Designing a nanobody against a DUF1653 protein

The target is a bacterial DUF1653 domain-containing protein.

Target sequence: MAQQEIKPGKKYRHFKGNEYLVLHIAKHSETMEDLVVYQALYGEGGIWVRPLSMFTEKVEINGQLISRFEECL

Starting nanobody, numbered sequentially along the chain: EVQLVESGGGVVQPGGSLRLSCAASGFTVSNVLMYWYRQAAGIERELIASIAVSGFRFYADSVKGRFTISRDNSENTMYLQMNSLRAEDTGLYYCVKADENRPPDDYDNEGDHWGQGTLVTVSS

Co-folded model of the target and the binder:
């Protein structure tokens, strides 16, 4: 499946329901891997980093593929 | 100290209904991602529903349309309304609290506190 485009400034929802603001797409200075920098819209508002490939992948939940994150419309 | 106490399990006939309750203490249920998991004998535990801080609800396909997750902030309690029960719904049902300061994992074992579980048996 084609990966979705991740847009800084947009909100994304993890399939379990928690929401995040994507702040930036950065590059890992040693590996040149694209990284998603995102901030939790809950709790203390922590800022997290995850490889773009992992942010955009589908995961298998109980035998079905679903997107790990989807853009909030 | 965080505590989660499930109740409402029991024996019910196919097609019946049950309502599970998860009374929480040591935190506010509306401030954290909460889950229901179930585990049947010989099977890995299964994420069946979650309710996020925003109120967004996730359901596994196996229960969608039959189960409803909800919460009551005045009682600090999460609920699972289970309708149209089937034999395959038999299992131990756990209330689970996510870590409010970490992104959720995709699967199980992400919760930082688990209840003891309440048994649901669907049989004729």
């Amino acid at each position: 499946m084609a990966q979705q485009e991740i847009k800084p400034g947009k909100k994304y929802r993890h399939f379990k329901g928690n929401e995040y603001l994507v702040l930036h797409i950065a590059k890992h200075s040693e590996t040149m891997e694209d990284l998603v920098v995102y901030q939790a819209l809950y709790g203390e508002g922590g800022i997290w980093v995850r490889p773009l490939s992992m942010f955009t992948e589908k995961v298998e939940i109980n035998g079905q593929l679903i997107s790990r994150f989807e853009e909030c419309l | 100290e965080v505590q989660l106490v499930e109740s409402g399990g029991g024996v019910v006939q196919p097609g019946g209904s049950l309502r599970l309750s998860c009374a929480a203490s040591g935190f506010t249920v509306s401030n954290v991602l909460m889950y229901w998991y179930r585990q049947a004998a010989g099977i890995e535990r299964e994420l069946i529903a979650s309710i996020a801080v925003s109120g967004f609800r996730f359901y596994a396909d196996s229960v969608k349309g039959r189960f409803t997750i909800s919460r009551d902030n005045s009682e600090n309690t999460m609920y699972l309304q289970m309708n149209s029960l089937r034999a395959e719904d038999t299992g131990l049902y756990y209330c689970v609290k996510a870590d409010e300061n970490r992104p959720p994992d995709d699967y199980d074992n992400e919760g930082d506190h688990w209840g003891q579980g309440t048994l649901v048996t669907v049989s004729s």

All structures and binding effects described here are predicted by computation, and none is measured.

Trial 1. Binder L33 touches target K16 and N18, while binder V53, N101 and P104 meet target Y42, E44 and H14, respectively. What do L33Y, V53L, N101H and P104N do together?

Result: The variant is predicted to bind far more weakly than the start. No reliable pose emerges, leaving the cause unclear.

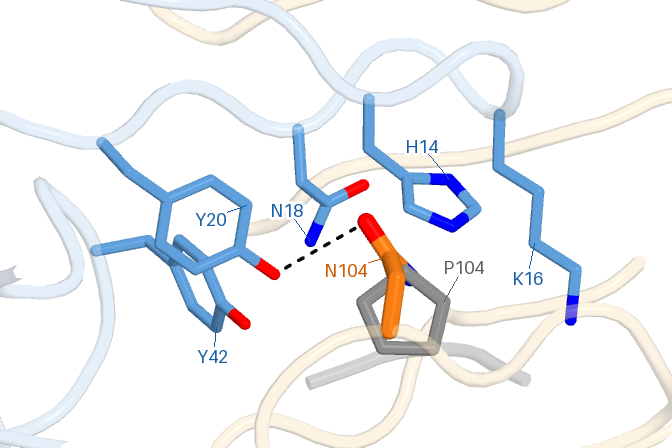
P104N near target H14, N18 and Y20, with the old side chain gray, the new one orange and target residues blue. Throughout, dashed lines are the polar contacts of just the one model drawn; a bond that most other predictions lack is treated as absent in the text.

Trial 2. In CDR3, P104 rests against target H14, and D106 contacts target H14, F15, V59 and R68. How do P104D and D106E fare?

Result: The pair outperforms the start in silico and is kept. Binder D104 adds hydrogen bonds to target N18 and Y20, while E106 preserves the aspartate's contacts. Those bonds may explain the gain, though neither mutation is tested alone.

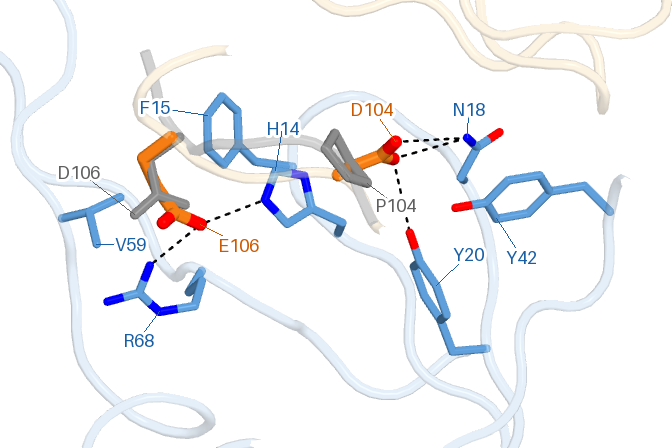
P104D and D106E with target H14, N18, Y20 and R68.

Trial 3. Binder E100 grazes target Y42, G43 and E44, and the binder's D105 backbone hydrogen-bonds to target K16. What follows from E100L and D105S?

Result: The calculation disfavors them relative to the best design so far. The backbone bond survives and L100 stays peripheral, so the contacts offer no clear explanation.

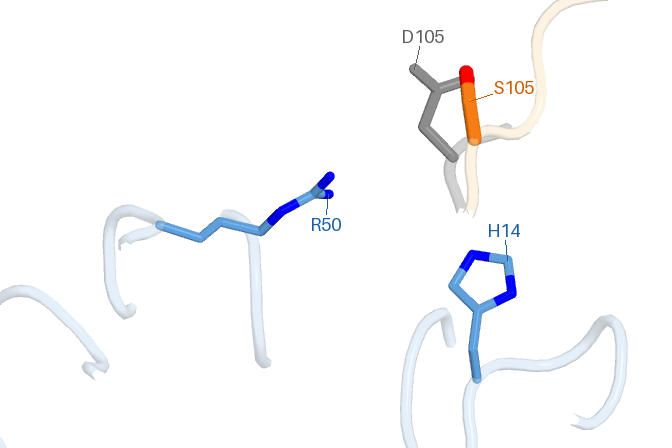
D105S near target H14 and R50.

Trial 4. Binder S50, in CDR2, hydrogen-bonds to the backbone of target K16, a residue binder D105 also contacts. What happens with S50Y and D105Y?

Result: A much weaker binder is expected, with no dependable pose. One possibility is that tyrosine is too large for the serine's space.

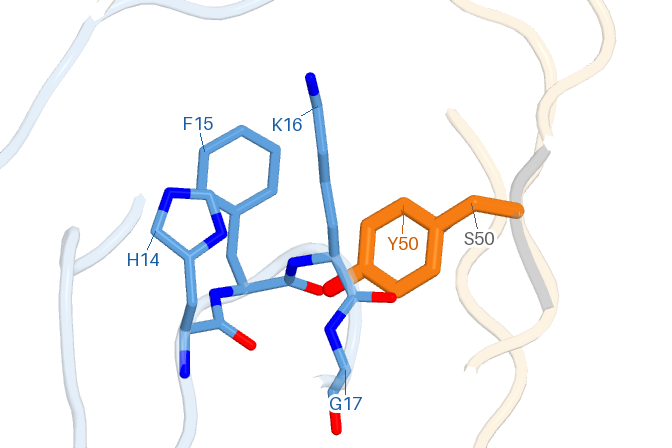
S50Y laid onto the earlier design's pose, beside target F15, K16 and G17.

Trial 5. Binder A52 lies against target G17 and N18, while binder E100 skims target Y42 to E44. What is the effect of A52G and E100P?

Result: They are predicted to stabilize the complex and are carried forward. Both new residues make only light contact, but binder S54 gains a hydrogen bond to target E19, and binder D104 gains one to the target's N18 backbone. Glycine may let CDR2 settle closer, and proline may stiffen CDR3.

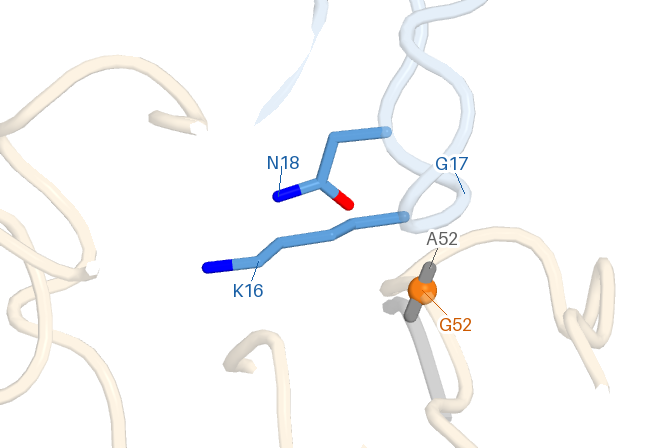
A52G beside target K16, G17 and N18.

Trial 6. Binder F56 leans on target R13 and G17, and binder D105 bonds through its backbone to target K16. How do F56Q and D105V compare?

Result: This variant falls far short of the best design so far in silico. Both positions keep their partners, but binder D108 loses a salt bridge to target K16. Glutamine may also cover the surface less well than an aromatic ring.

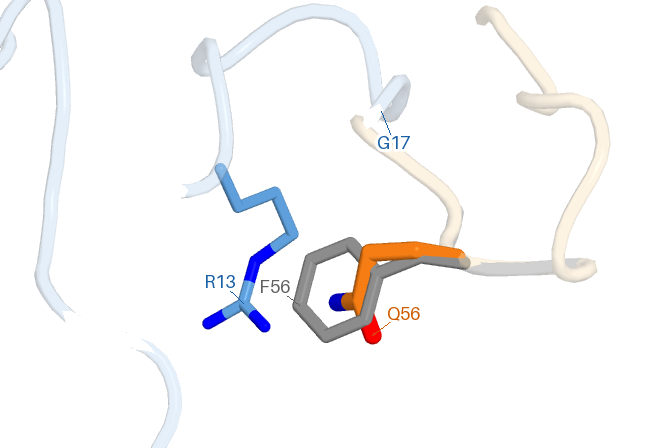
F56Q with target R13 and G17.

Trial 7. Binder L33 contacts target K16, which binder Y35 and G52 only brush, and binder D104 hydrogen-bonds to target N18 and Y20. What about L33I, Y35W, G52Y and D104T?

Result: The set is strongly disfavored by the calculation and cannot be placed reliably. The larger rings may crowd the area around target K16.

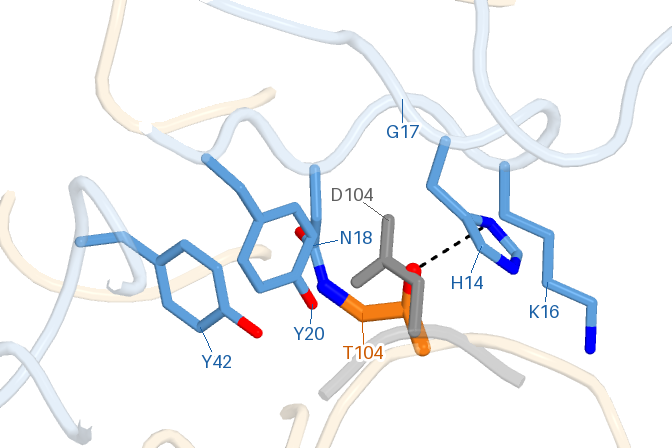
D104T near target H14, N18 and Y20.

Trial 8. Binder D104 bonds to target N18 and Y20, and binder E106 forms a salt bridge with target R68. What do the reversions D104P and E106D do?

Result: Binding is predicted to be weaker. P104 touches target H14, Y20 and Y38 without hydrogen bonds, and D106 loses target R68. The loop probably sits differently.

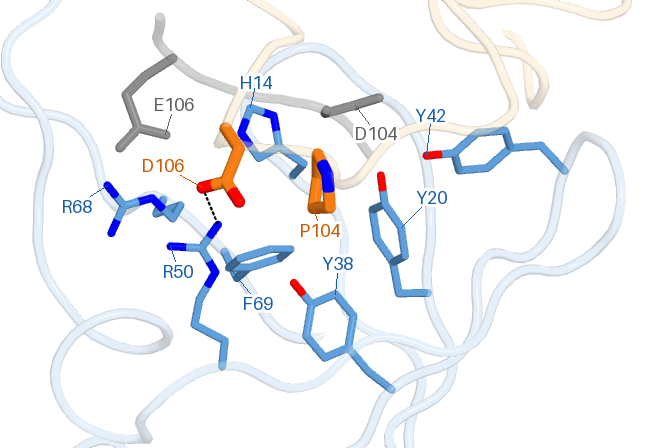
D104P and E106D with target H14, Y20, Y38 and R68.

Trial 9. Binder P103 rests on target W48, next to binder D104 and its bonds to target N18 and Y20. How do P103V and D104I perform?

Result: Predicted binding is essentially unchanged, and the pair is not kept. V103 adds contacts with target Y20 and Y38, while I104 loses the side-chain bonds but keeps a backbone bond to target Y20. Nonpolar contact may offset the polar losses.

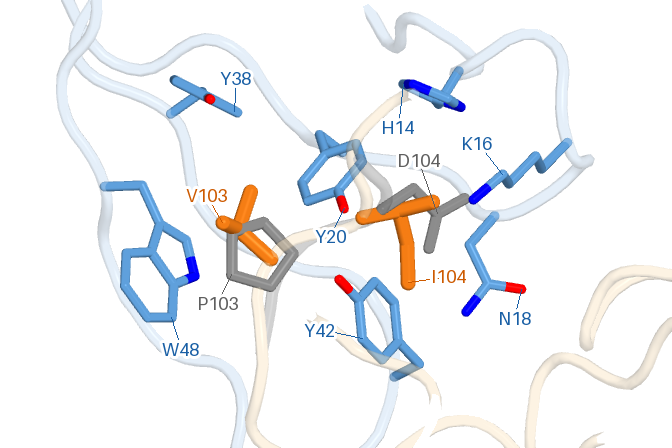
P103V and D104I among target Y20, Y38, Y42 and W48.

Trial 10. In CDR2, G52 lightly touches target K16 to N18, and S54 hydrogen-bonds to target E19. What comes of G52T and S54T?

Result: They are predicted to destabilize the complex greatly, and no trustworthy pose is found. Branched side chains may fit poorly against this turn of the target.

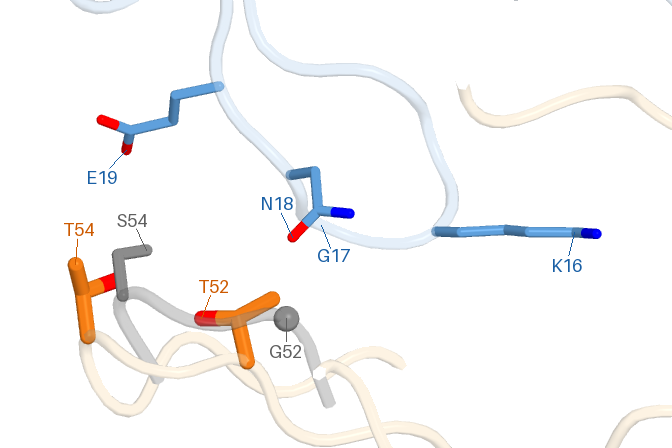
G52T and S54T beside target K16, G17, N18 and E19.

Trial 11. Binder S50 and E110 engage target K16, binder F56 covers target R13 and G17, and binder N101 bonds to target E44. What do S50M, F56K, N101S and E110D bring?

Result: The variant is expected to be a far weaker binder, and its pose is uncertain. Bulk at binder position 50 or a positive charge near target R13 could contribute.

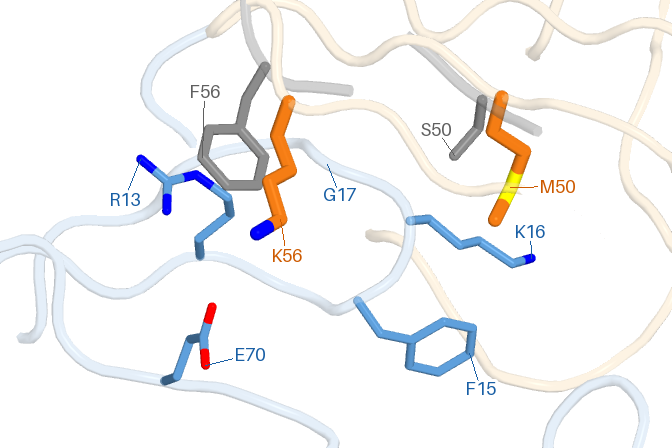
S50M and F56K near target R13, K16 and G17.

Trial 12. Binder P103 contacts target W48, and binder D108 pairs with target K16. How does the design respond to P103F and D108Q?

Result: It underperforms by a wide margin in silico. F103 also reaches target Y20, Y38, R50 and F69, but binder positions 104, 108 and 110 lose contact with target K16. The large ring may displace the loop.

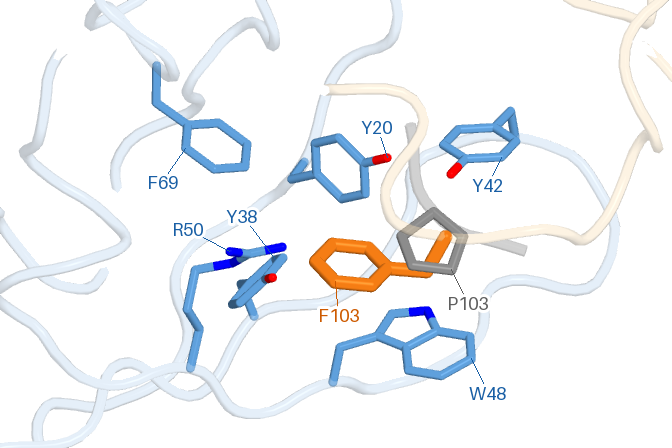
P103F among target Y20, Y38, W48, R50 and F69.

Trial 13. Binder P100 grazes target Y42, binder D104 bonds to target N18 and Y20, and binder D105 and E110 hold target K16. What follows from P100M, D104H, D105H and E110Y?

Result: Much weaker binding is predicted. M100 settles against target Y42, but H104 makes none of the aspartate's hydrogen bonds and Y110 has no lasting contact. The bulkier CDR3 probably fits less well.

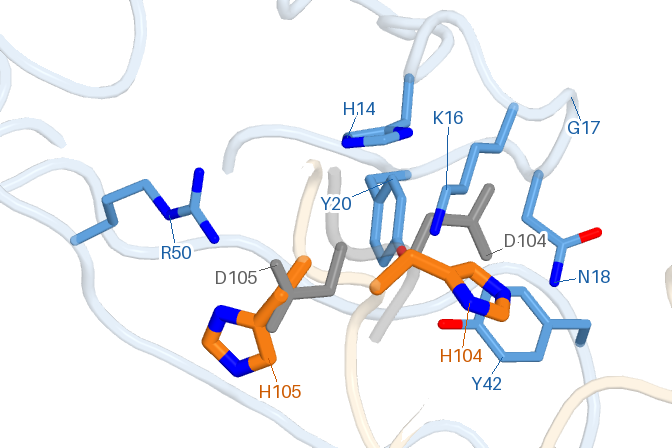
D104H and D105H with target H14, K16, N18 and Y20.

Trial 14. Binder P100 sits loosely by target Y42 and G43, while binder D104 bridges target N18 and Y20. What happens with P100E and D104E?

Result: The calculation heavily disfavors the pair. E104 still bonds to both residues, but the backbone-mediated bonds at this position disappear, as does one from binder V53 to target N18. A longer acid and the loss of proline may shift the loops.

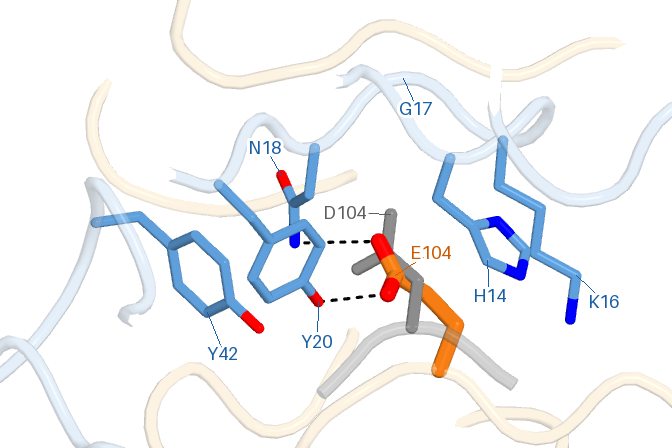
D104E with target H14, K16, N18 and Y20.

Trial 15. Binder L33 and D105 contact target K16, and target Y42 meets binder P100 lightly and binder R102 through a backbone bond. How do L33G, P100G, R102E and D105S fare?

Result: A large destabilization of the complex is predicted. Binder E102 and S105 keep their backbone bonds, but G33 no longer reaches target K16. Lost packing and added flexibility are plausible causes.

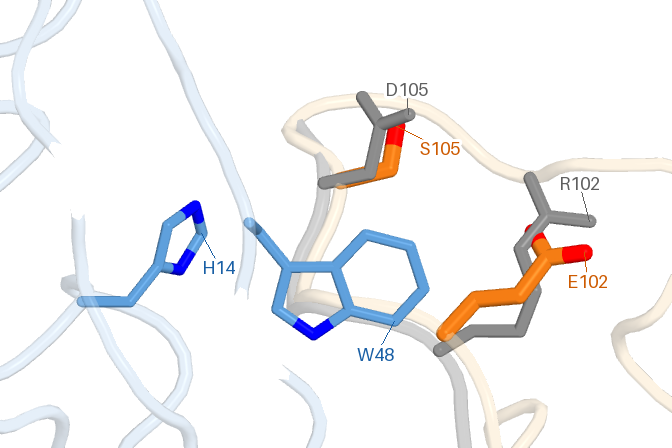
R102E and D105S near target H14 and W48.

Trial 16. Binder D105 and D108 engage target K16, binder E106 meets target F15, V59 and R68, and binder G111 has no stable partner. What do D105S, E106D, D108P and G111N do?

Result: The variant is predicted to bind more tightly and becomes the best design so far. D106 hydrogen-bonds to target H14 and keeps the salt bridge, while binder Y107 gains contacts with target E60 and I61. P108 and N111 make no steady contact, and the salt bridges to target K16 are gone. A reshaped loop may compensate, but no single mutation can be credited.

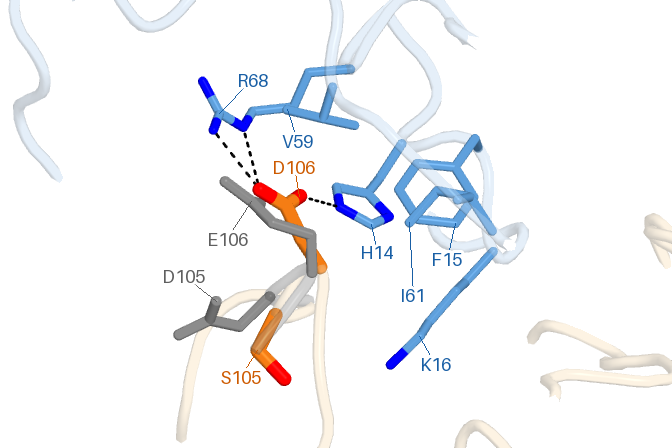
E106D and D105S with target H14, K16, V59 and R68.

Trial 17. Binder S54 hydrogen-bonds to target E19, and binder D106 pairs with target H14 and R68. What is the effect of S54A and D106N?

Result: The variant is about level in silico and is not adopted. The bond to target E19 and the salt bridge vanish, yet N106 keeps the other contacts, suggesting that fit matters more than charge here.

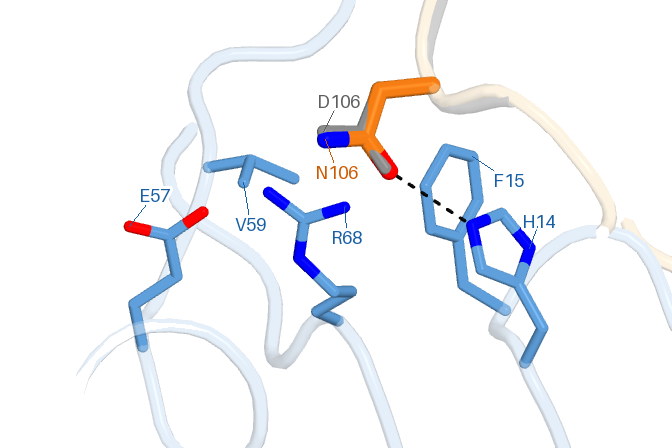
D106N with target H14, F15, V59 and R68.

The best design overall comes from trial 16 and is predicted to bind far more tightly than the start. It carries A52G, E100P, P104D, D105S, D108P and G111N.

Final sequence: EVQLVESGGGVVQPGGSLRLSCAASGFTVSNVLMYWYRQAAGIERELIASIGVSGFRFYADSVKGRFTISRDNSENTMYLQMNSLRAEDTGLYYCVKADPNRPDSDYPNENDHWGQGTLVTVSS

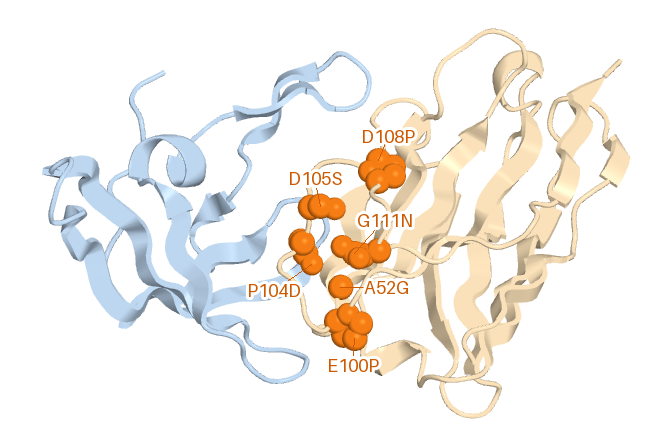
The final complex, with the target pale blue, the binder pale orange and side chains that differ from the start as orange spheres.

The predictions favor a binder that closely surrounds target H14 to Y20. In CDR2, that means small residues at 50 and 52, with aromatic F56 against target R13 and F58 against target F15 and I66. Binder L33 and L47 supply nonpolar contact with target K16.

In CDR3, the favored combination has a compact residue at 103 against target W48, aspartate at 104 by target N18 and Y20, and aspartate or asparagine at 106 by target H14 and R68. A nonpolar pair at 103 and 104 is also tolerated. Binder Y107 extends the interface, and prolines at 100 and 108 may help shape the loop.

Combinations that put bulk at binder positions 50, 52 or 103, or replace L33 or F56, are disfavored. Salt bridges to target K16 appear dispensable when the loop finds other contacts.